Substitutions in a nanobody against glutathione S-transferase GstB

The target was glutathione S-transferase GstB from Hyphomicrobiales.

Target sequence: MRRLWGRLNSVNVQKAVWALDEAGLPYERVEAGGAHGVVDDPAYRRLNPNGLVPTLEEDGFVLWESNAILRHIARRAGPLALPADPQGAARIDQWLDWQATSFTPAMRDAFWQLYRAPATERDHAAVQASLARTEPLAAILDAHLKGRDFVVGTSVSIADIALACAAHRWLHLPVERVGRPEMTRWLAGLAGRPAAARALGEPIG

Starting nanobody, numbered sequentially along the chain: QVQLQESGGGLVQAGGSLRLSCAASGNISGLYFVGWYRQAPGKEREFVAAIIKFVDPVYADSVKGRFTISRDNAKNTVYLQMNSLKPEDTAVYYCASLSVYYWGQGTQVTVSS

This is the structural model for those sequences.
């Protein structure tokens, strides 16, 4: 039995949902976090001591950290299997780490202020600082995608999944941004995949 | 959820113009990020143009300078103005919400030589 804990409007839960569906791995998703609560219950904290989502349960095995979940899925044979060569696998790791340590954190303040904070308490300076930090990162990804349908190699990988979930959030911020044609084309190209539609189909909020 | 309906397709002579419409109903937050795509017989669906709130539109190289995507918020509609049409533009054209990953049914465009 495979169970994924987490509300679907979490960017990190979306990564896991997409990867599970893309790999054809059956699972039950259980609401947790945000308005659904659960994450502070002692039973949940025994599964994930951080009190965060997602958490994967798989036949007594428990795993947290969304990019660790992606790597776990990618160690199986199948559509998301890591490249056999170490340099290809290292490039996937590079993009996953960059997503988690640079790209998503840079946009966090803009996202929180524009979607989560009460409008009367919105910190516009925090939004502008967050946008300023994110724009050069968006430029890096956009430039990399020139001439590429996928972040690494010739088929979808967990690098695409992690970055597309972040890019979807970035492109939906209700502020002016520099146009990123390669990122837009790449994300639009992924839009036809059933796993992408399932993962990203809820409104951002 | 958003509902999307394409219209405005038809037969047109090469060099002519056509305007496609993508009308939204239901949860119109899905109009935030809208793309136009096309699929010719025997070919894969390809990106044509996209419009995102607050950002200049983006276009595939094959249509730059000939096609213009625009939005009318009062009508909850996204348009694709297609000028200087060529026979290779013949395809079924789909609009899609890239916010909630929903696709319309498509509208046929045929450009005669």
């Amino acid at each position: 039995m495979r169970r994924l804990w987490g509300r679907l409007n979490s960017v990190n839960v979306q990564k896991a949902v997409w990867a599970l569906d893309e790999a054809g791995l059956p699972y039950e998703r259980v609401e947790a976090g945000g308005a659904h609560g659960v994450v502070d219950d002692p039973a949940y904290r025994r599964l994930n001591p951080n009190g965060l989502v997602p958490t994967l349960e798989e036949d007594g095995f428990v795993l947290w950290e969304s990019n660790a979940i992606l790597r776990h899925i990618a160690r199986r044979a199948g559509p998301l299997a890591l490249p056999a060569d170490p340099q290809g696998a290292a490039r996937i790791d590079q993009w996953l780490d960059w997503q988690a340590t640079s790209f998503t954190p840079a946009m966090r303040d803009a996202f929180w202020q524009l979607y989560r904070a009460p409008a009367t308490e919105r910190d516009h300076a925090a939004v502008q600082a967050s946008l300023a930090r994110t724009e050069p990162l968006a430029a890096i990804l956009d430039a990399h995608l020139k001439g590429r349908d996928f972040v690494v190699g010739t088929s979808v990988s967990i690098a695409d999944i992690a970055l597309a979930c972040a890019a979807h959030r970035w492109l939906h911020l209700p502020v002016e941004r520099v146009g990123r044609p390669e990122m837009t084309r790449w994300l639009a190209g992924l839009a036809g995949r059933p796993a992408a539609a399932r993962a990203l189909g809820e409104p951002i909020g | 959820q958003v509902q999307l309906q394409e219209s405005g397709g038809g037969l047109v002579q090469a060099g002519g113009s056509l305007r496609l419409s993508c009308a939204a109903s239901g949860n119109i937050s899905g109009l935030y990020f809208v793309g136009w795509y096309r699929q010719a017989p025997g070919k894969e669906r390809e990106f044509v143009a996209a419009i995102i709130k607050f950002v200049d539109p983006v276009y595939a190289d094959s249509v730059k300078g000939r096609f213009t995507i625009s939005r009318d918020n009062a009508k909850n509609t996204v348009y694709l103005q297609m000028n200087s049409l060529k026979p290779e533009d013949t395809a079924v054209y789909y609009c899609a919400s890239l916010s909630v990953y929903y696709w319309g049914q498509g509208t046929q465009v045929t450009v005669s030589s």

Nothing here was measured, and all structures and changes in binding are computational predictions.

The first candidate combined F33K, F54Y and L98I in the nanobody. F33 had rested against target L171, H172 and T184, F54 against P174, V175 and E176, and L98 against A188. Predicted affinity was far lower, and the starting design remained the current lead. No reliable pose emerged. Burying a charged lysine beside the target's L171 may have been costly, though that substitution was not isolated.

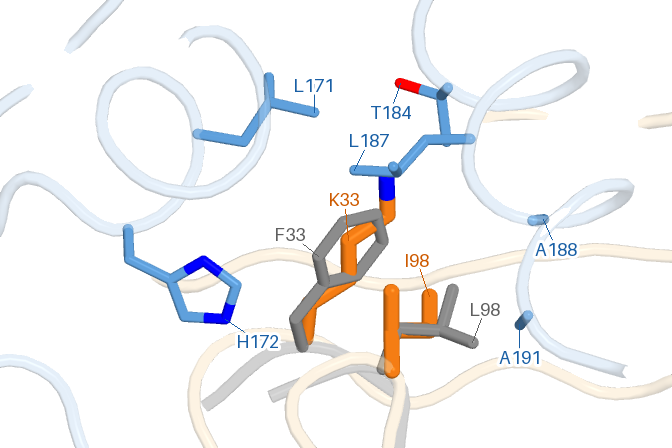
F33K and L98I overlaid on the earlier pose near target L171, H172 and A188, with old side chains gray, new ones orange and target residues blue. Dashes in these pictures mark polar contacts in a single prediction; only those that persist from model to model count as bonds in the text.

Next came F54L, S99V and V100I. F54 lay along the target's P174–E176 loop, while in CDR3, S99 hydrogen-bonded to target H172 and V100 grazed G201. These gave a much lower predicted affinity and were dropped. The complex could not be modelled convincingly, but valine cannot replace serine's side-chain hydrogen bond, which may have contributed.

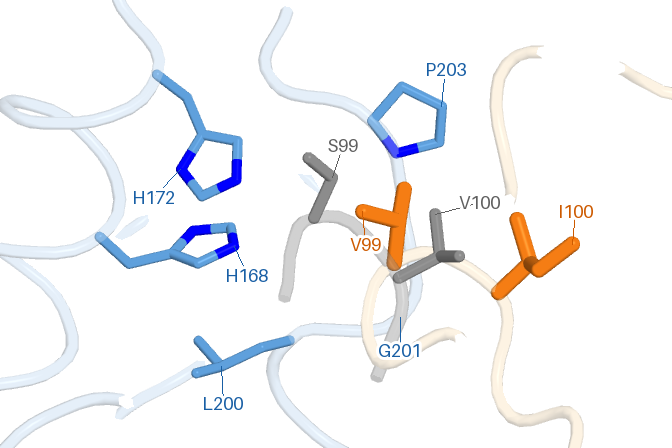
S99V and V100I near target H172 and G201.

Y32S, F54I and Y101W changed all three CDRs. Y32 had leaned on target H172 and hydrogen-bonded to the backbone of H172 and L173, F54 had covered P174–E176, and Y101 had touched H168, A191, A196, A197 and L200. Predicted affinity fell sharply. The binding mode was left uncertain, so the contacts could not show which change mattered.

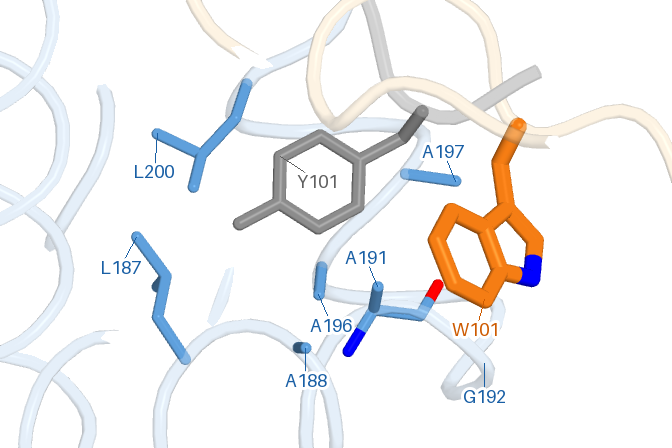
Y101W overlaid on the earlier pose among target A191, A196, A197 and L200.

S99V, V100S and Y101W altered the CDR3 stretch that bonded to target H172, brushed G201 and reached A197 and L200. This candidate's predicted affinity was far below that of the start, and it had no dependable pose. Tryptophan may have been too large for the space beside the target helix, although the serine hydrogen bond had also been removed.

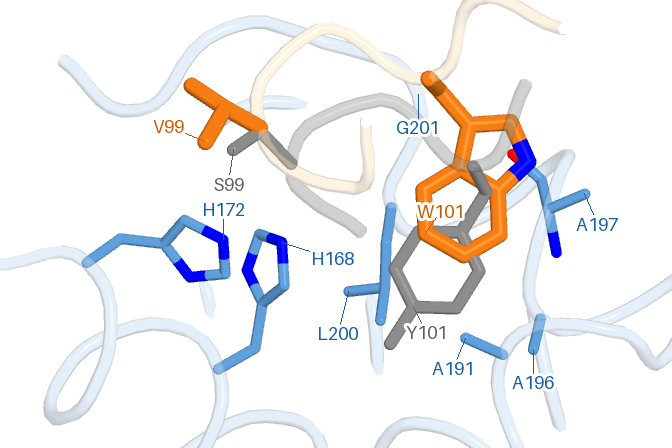
Y101W and S99V near target H172, A197 and L200.

Y101N alone replaced the ring that lay among target H168, A191, A196, A197 and L200. Predicted affinity was higher, and this became the current lead. The asparagine touched target A197 and G201 and hydrogen-bonded to the backbone of A197. Elsewhere, binder F33 traded target T184 for L187 and A188. A compact amide probably suited this exposed backbone better than a large ring did.

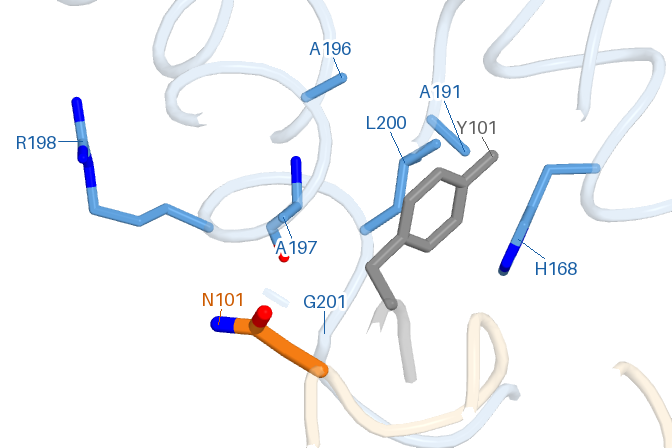
Y101N beside target A197, L200 and G201.

On that background came L98I, S99N and V100G. L98 had touched target A188 and A191 and bonded through its backbone to H168, S99 had bonded to H172, and V100 had met P203. Predicted affinity rose, so all three were carried forward. I98 kept target A191, N99 only skimmed G201, and G100 formed a backbone-to-backbone hydrogen bond with G201. Glycine may have let the loop approach closely enough to make that bond, but the gain belonged to the trio. The serine bond to H172 was evidently dispensable here.

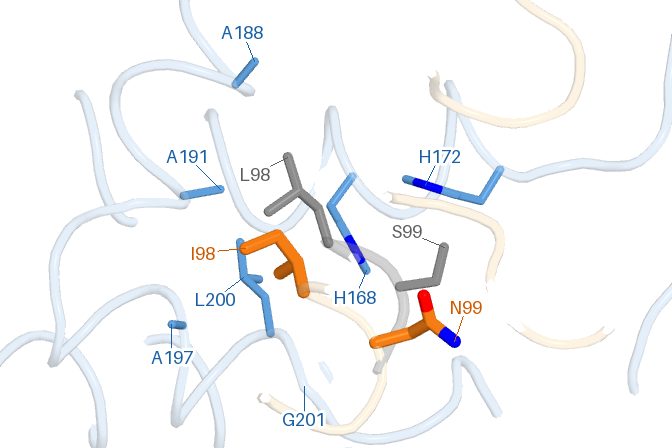
L98I and S99N near target H172, A191 and G201.

F33Y, I98G and N101W followed. F33 now contacted target H168, H172, L187, A188 and A191, while I98 met A191 and N101 met A197. The result was a far lower predicted affinity, and the current lead stood. No trustworthy pose was found. Glycine removed a hydrophobic side chain and tryptophan restored bulk at 101, either of which could have unsettled CDR3.

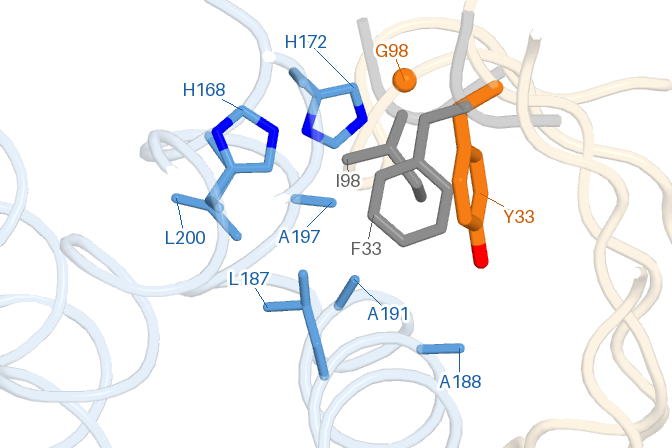
F33Y and I98G overlaid on the earlier pose near target H172, A188 and A191.

Another candidate carried Y32I, F33I and I52P. All three original residues touched target H172, with F33 also reaching H168, L187, A188 and A191. Its predicted affinity was higher, making it the current lead. The pose shifted: I32 and I33 both met target H172, I33 added L171, and P52 just reached T184. Binder Y37 picked up target A188, and F54 gained V175 and E176. Smaller side chains may have let the nanobody seat more comfortably, though their separate effects were unknown.

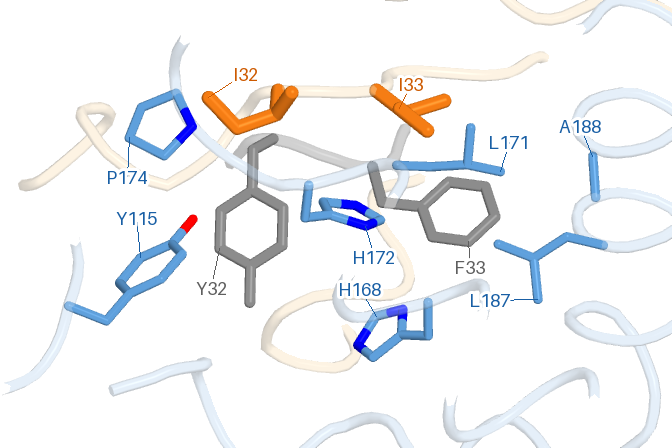
F33I and Y32I around target L171 and H172.

I32R changed only the isoleucine resting on target H172. Predicted affinity dropped steeply, and I32 stayed. The arginine actually made more local contacts, touching target H172 and P174 and bonding to the H172 backbone. However, binder I98 lost target L200, and the bond between binder G100 and target G201 disappeared. Accommodating the long, charged side chain may have disturbed CDR3's grip.

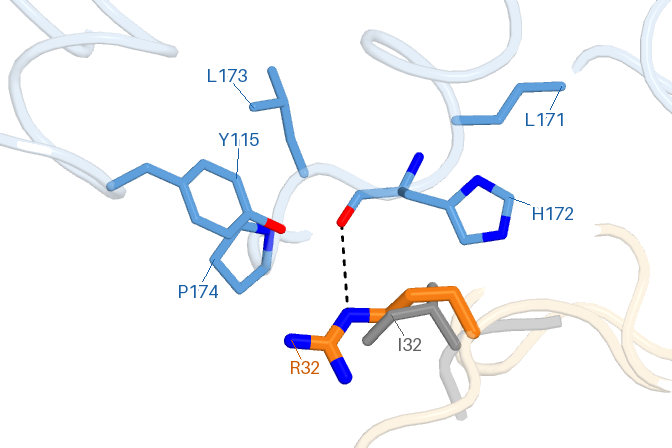
I32R beside target H172 and P174.

I33L, F54L and Y59S were then tried together. I33 had met target L171 and H172, F54 had covered P174–E176, and Y59 had grazed R185. Much lower predicted affinity ruled this candidate out. L33 contacted target A188 instead, L54 only brushed R177, and S59 made no lasting contact. Binder N99 also lost a hydrogen bond it had been making to the backbone of target I204. Giving up both the L171 and loop contacts plausibly explained much of the loss.

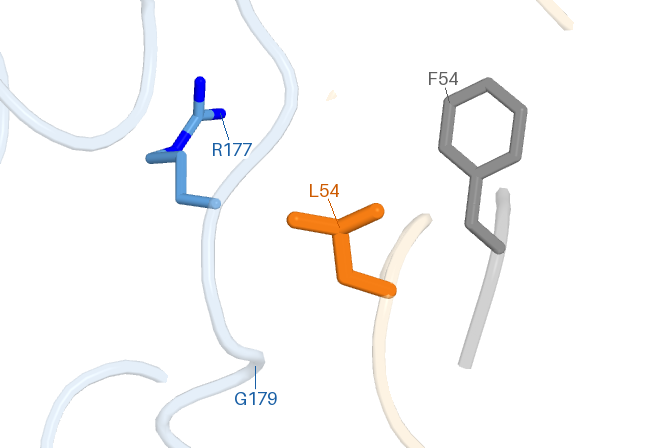
F54L near target R177 and G179, with the old binder overlaid on the new pose.

P52K, N101S and Y102L replaced a proline in slight contact with target T184, the asparagine against A197 and G201, and a tyrosine with no consistent contact. Predicted affinity was far lower than the current lead's. With no credible pose to inspect, the cause remained unclear.

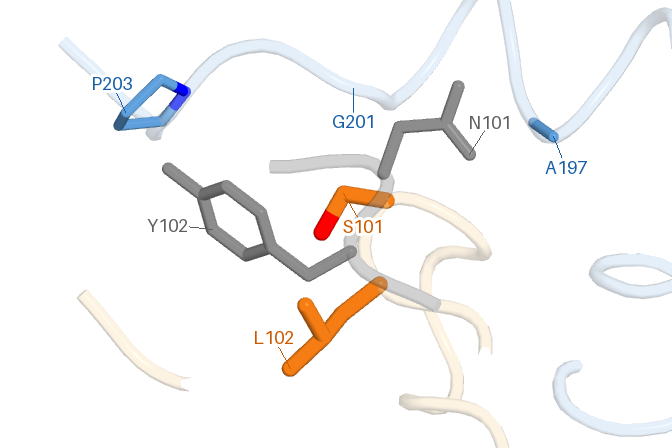
N101S and Y102L near target A197, G201 and P203.

V58K, I98Q and G100P affected the valine against target P181, T184 and R185, the isoleucine against A191 and L200, and the glycine bonded to G201. They lowered predicted affinity greatly and were discarded. The pose was unresolved, but there were chemical grounds for concern: lysine brought positive charge near target R185, glutamine made a hydrophobic contact polar, and proline has no backbone NH to donate.

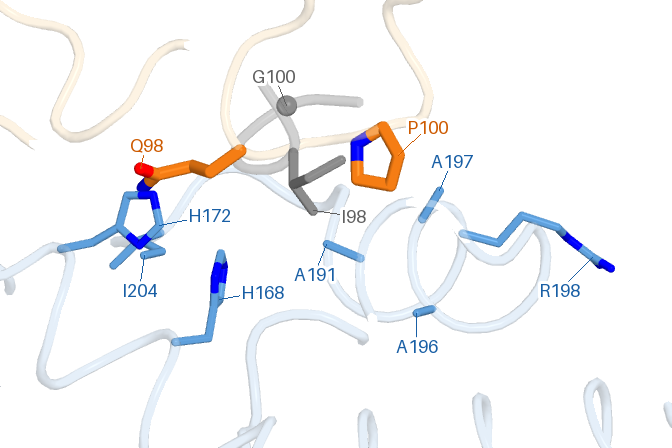
I98Q and G100P overlaid on the earlier pose near target H168, A191 and A197.

I98Y, on its own, replaced the side chain touching target A191 and L200. Predicted affinity was much lower, so isoleucine was retained. Tyrosine contacted target H172, A188 and A191 but not L200, and binder F47 lost target G189. The ring was probably too bulky to sit as isoleucine had, displacing the neighboring framework.

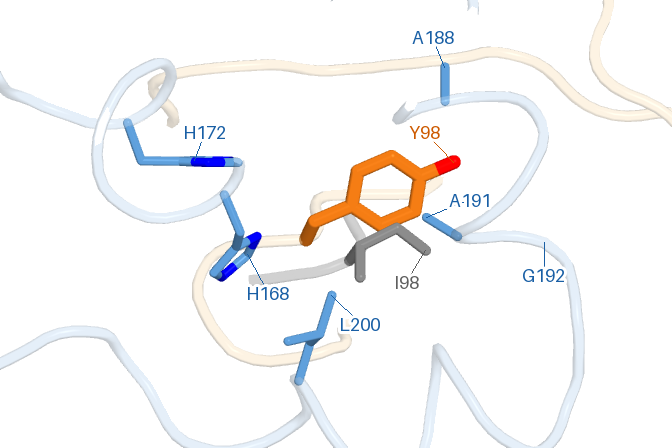
I98Y among target H172, A188, A191 and L200.

In the next candidate, G30D, V55I and N101A, the glycine had made no persistent contact, the valine had touched target G179, and the asparagine had met A197 and G201. A large fall in predicted affinity left the current lead in place. D30 reached target P203 and I55 added R177, but A101 kept only G201, and binder I98 slipped from target A191 and L200 to A188. The new peripheral contacts apparently did not compensate for the changes around CDR3.

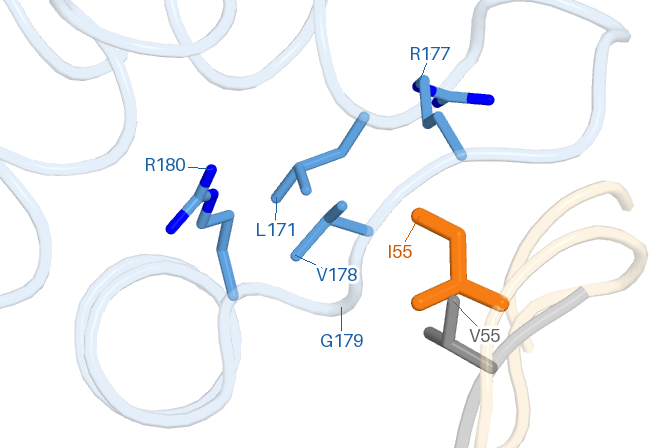
V55I beside target R177 and G179.

G100L added a side chain to the residue whose backbone bonded to target G201. Here predicted affinity was far lower, and glycine was kept. Leucine touched target A191, G192 and A197, but the G201 bond was gone, binder I98 lost target A191, and binder Y37 and F47 lost G192 and G189. Since valine, too, had lacked that bond, the close approach probably depended on glycine's small size and flexibility.

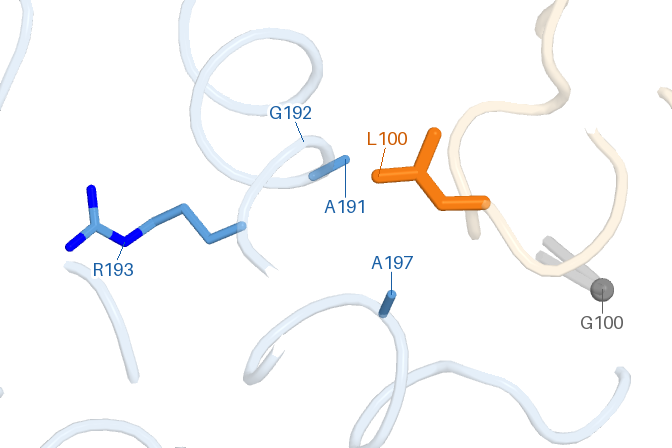
G100L near target A191, G192 and A197, with the old binder overlaid on the new pose.

I32V, F54I and I98M replaced residues touching target H172, P174–E176, and A191 and L200, respectively. Predicted affinity came out far lower. V32 preserved the H172 contact, but I54 only skimmed target E176, and M98 exchanged L200 for L187 and A188. Like leucine at 54, isoleucine seemed unable to cover the loop as the ring had, although its effect was not separated from the others.

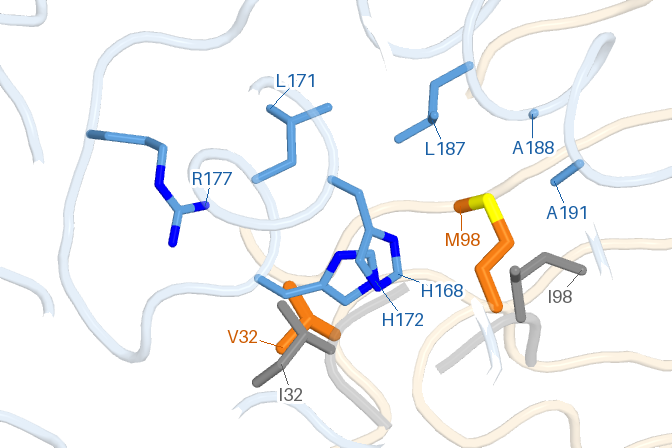
I98M and I32V near target H172, L187, A188 and A191.

The best design overall therefore carried Y32I, F33I, I52P, L98I, S99N, V100G and Y101N. Its predicted affinity was far higher than the starting nanobody's, and its interface was modelled with confidence.

Final sequence: QVQLQESGGGLVQAGGSLRLSCAASGNISGLIIVGWYRQAPGKEREFVAAIPKFVDPVYADSVKGRFTISRDNAKNTVYLQMNSLKPEDTAVYYCASINGNYWGQGTQVTVSS

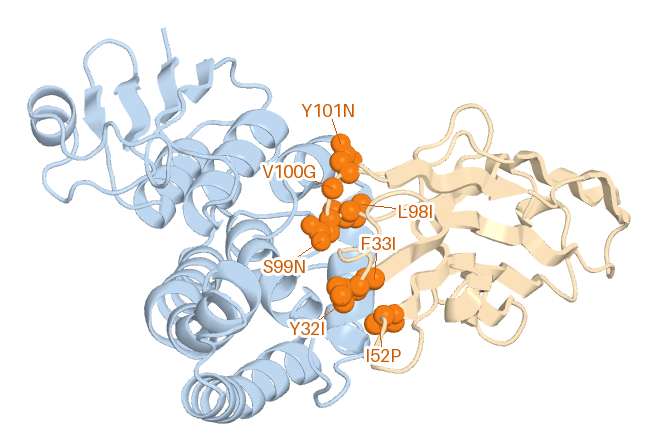
The final complex, with the target pale blue, the nanobody pale orange and the substituted side chains as orange spheres.

The predictions favor a compact CDR3 that pairs with this target's backbone: glycine at binder position 100 to bond with target G201, asparagine at 99 to bond with I204, and asparagine at 101 against A197 and G201. They favor medium-sized, branched hydrophobic side chains beside it, with binder I98 on target A191 and L200, and binder I32 and I33 at target H172, I33 also reaching L171. Aromatics appear to belong at binder 54, where phenylalanine covered target P174–E176, and at framework positions 37 and 47, against target A188, G189 and G192. Binder V55 and V58 completed the interface at target G179 and at P181, T184 and R185.

The clearest things to avoid, each tested singly, are arginine at binder 32, tyrosine at 98 and leucine at 100. Replacing F54 or placing tryptophan at 101 also accompanied lower predicted affinity, though only in combinations. Extra local contacts were not favored when they came at the expense of CDR3's close fit.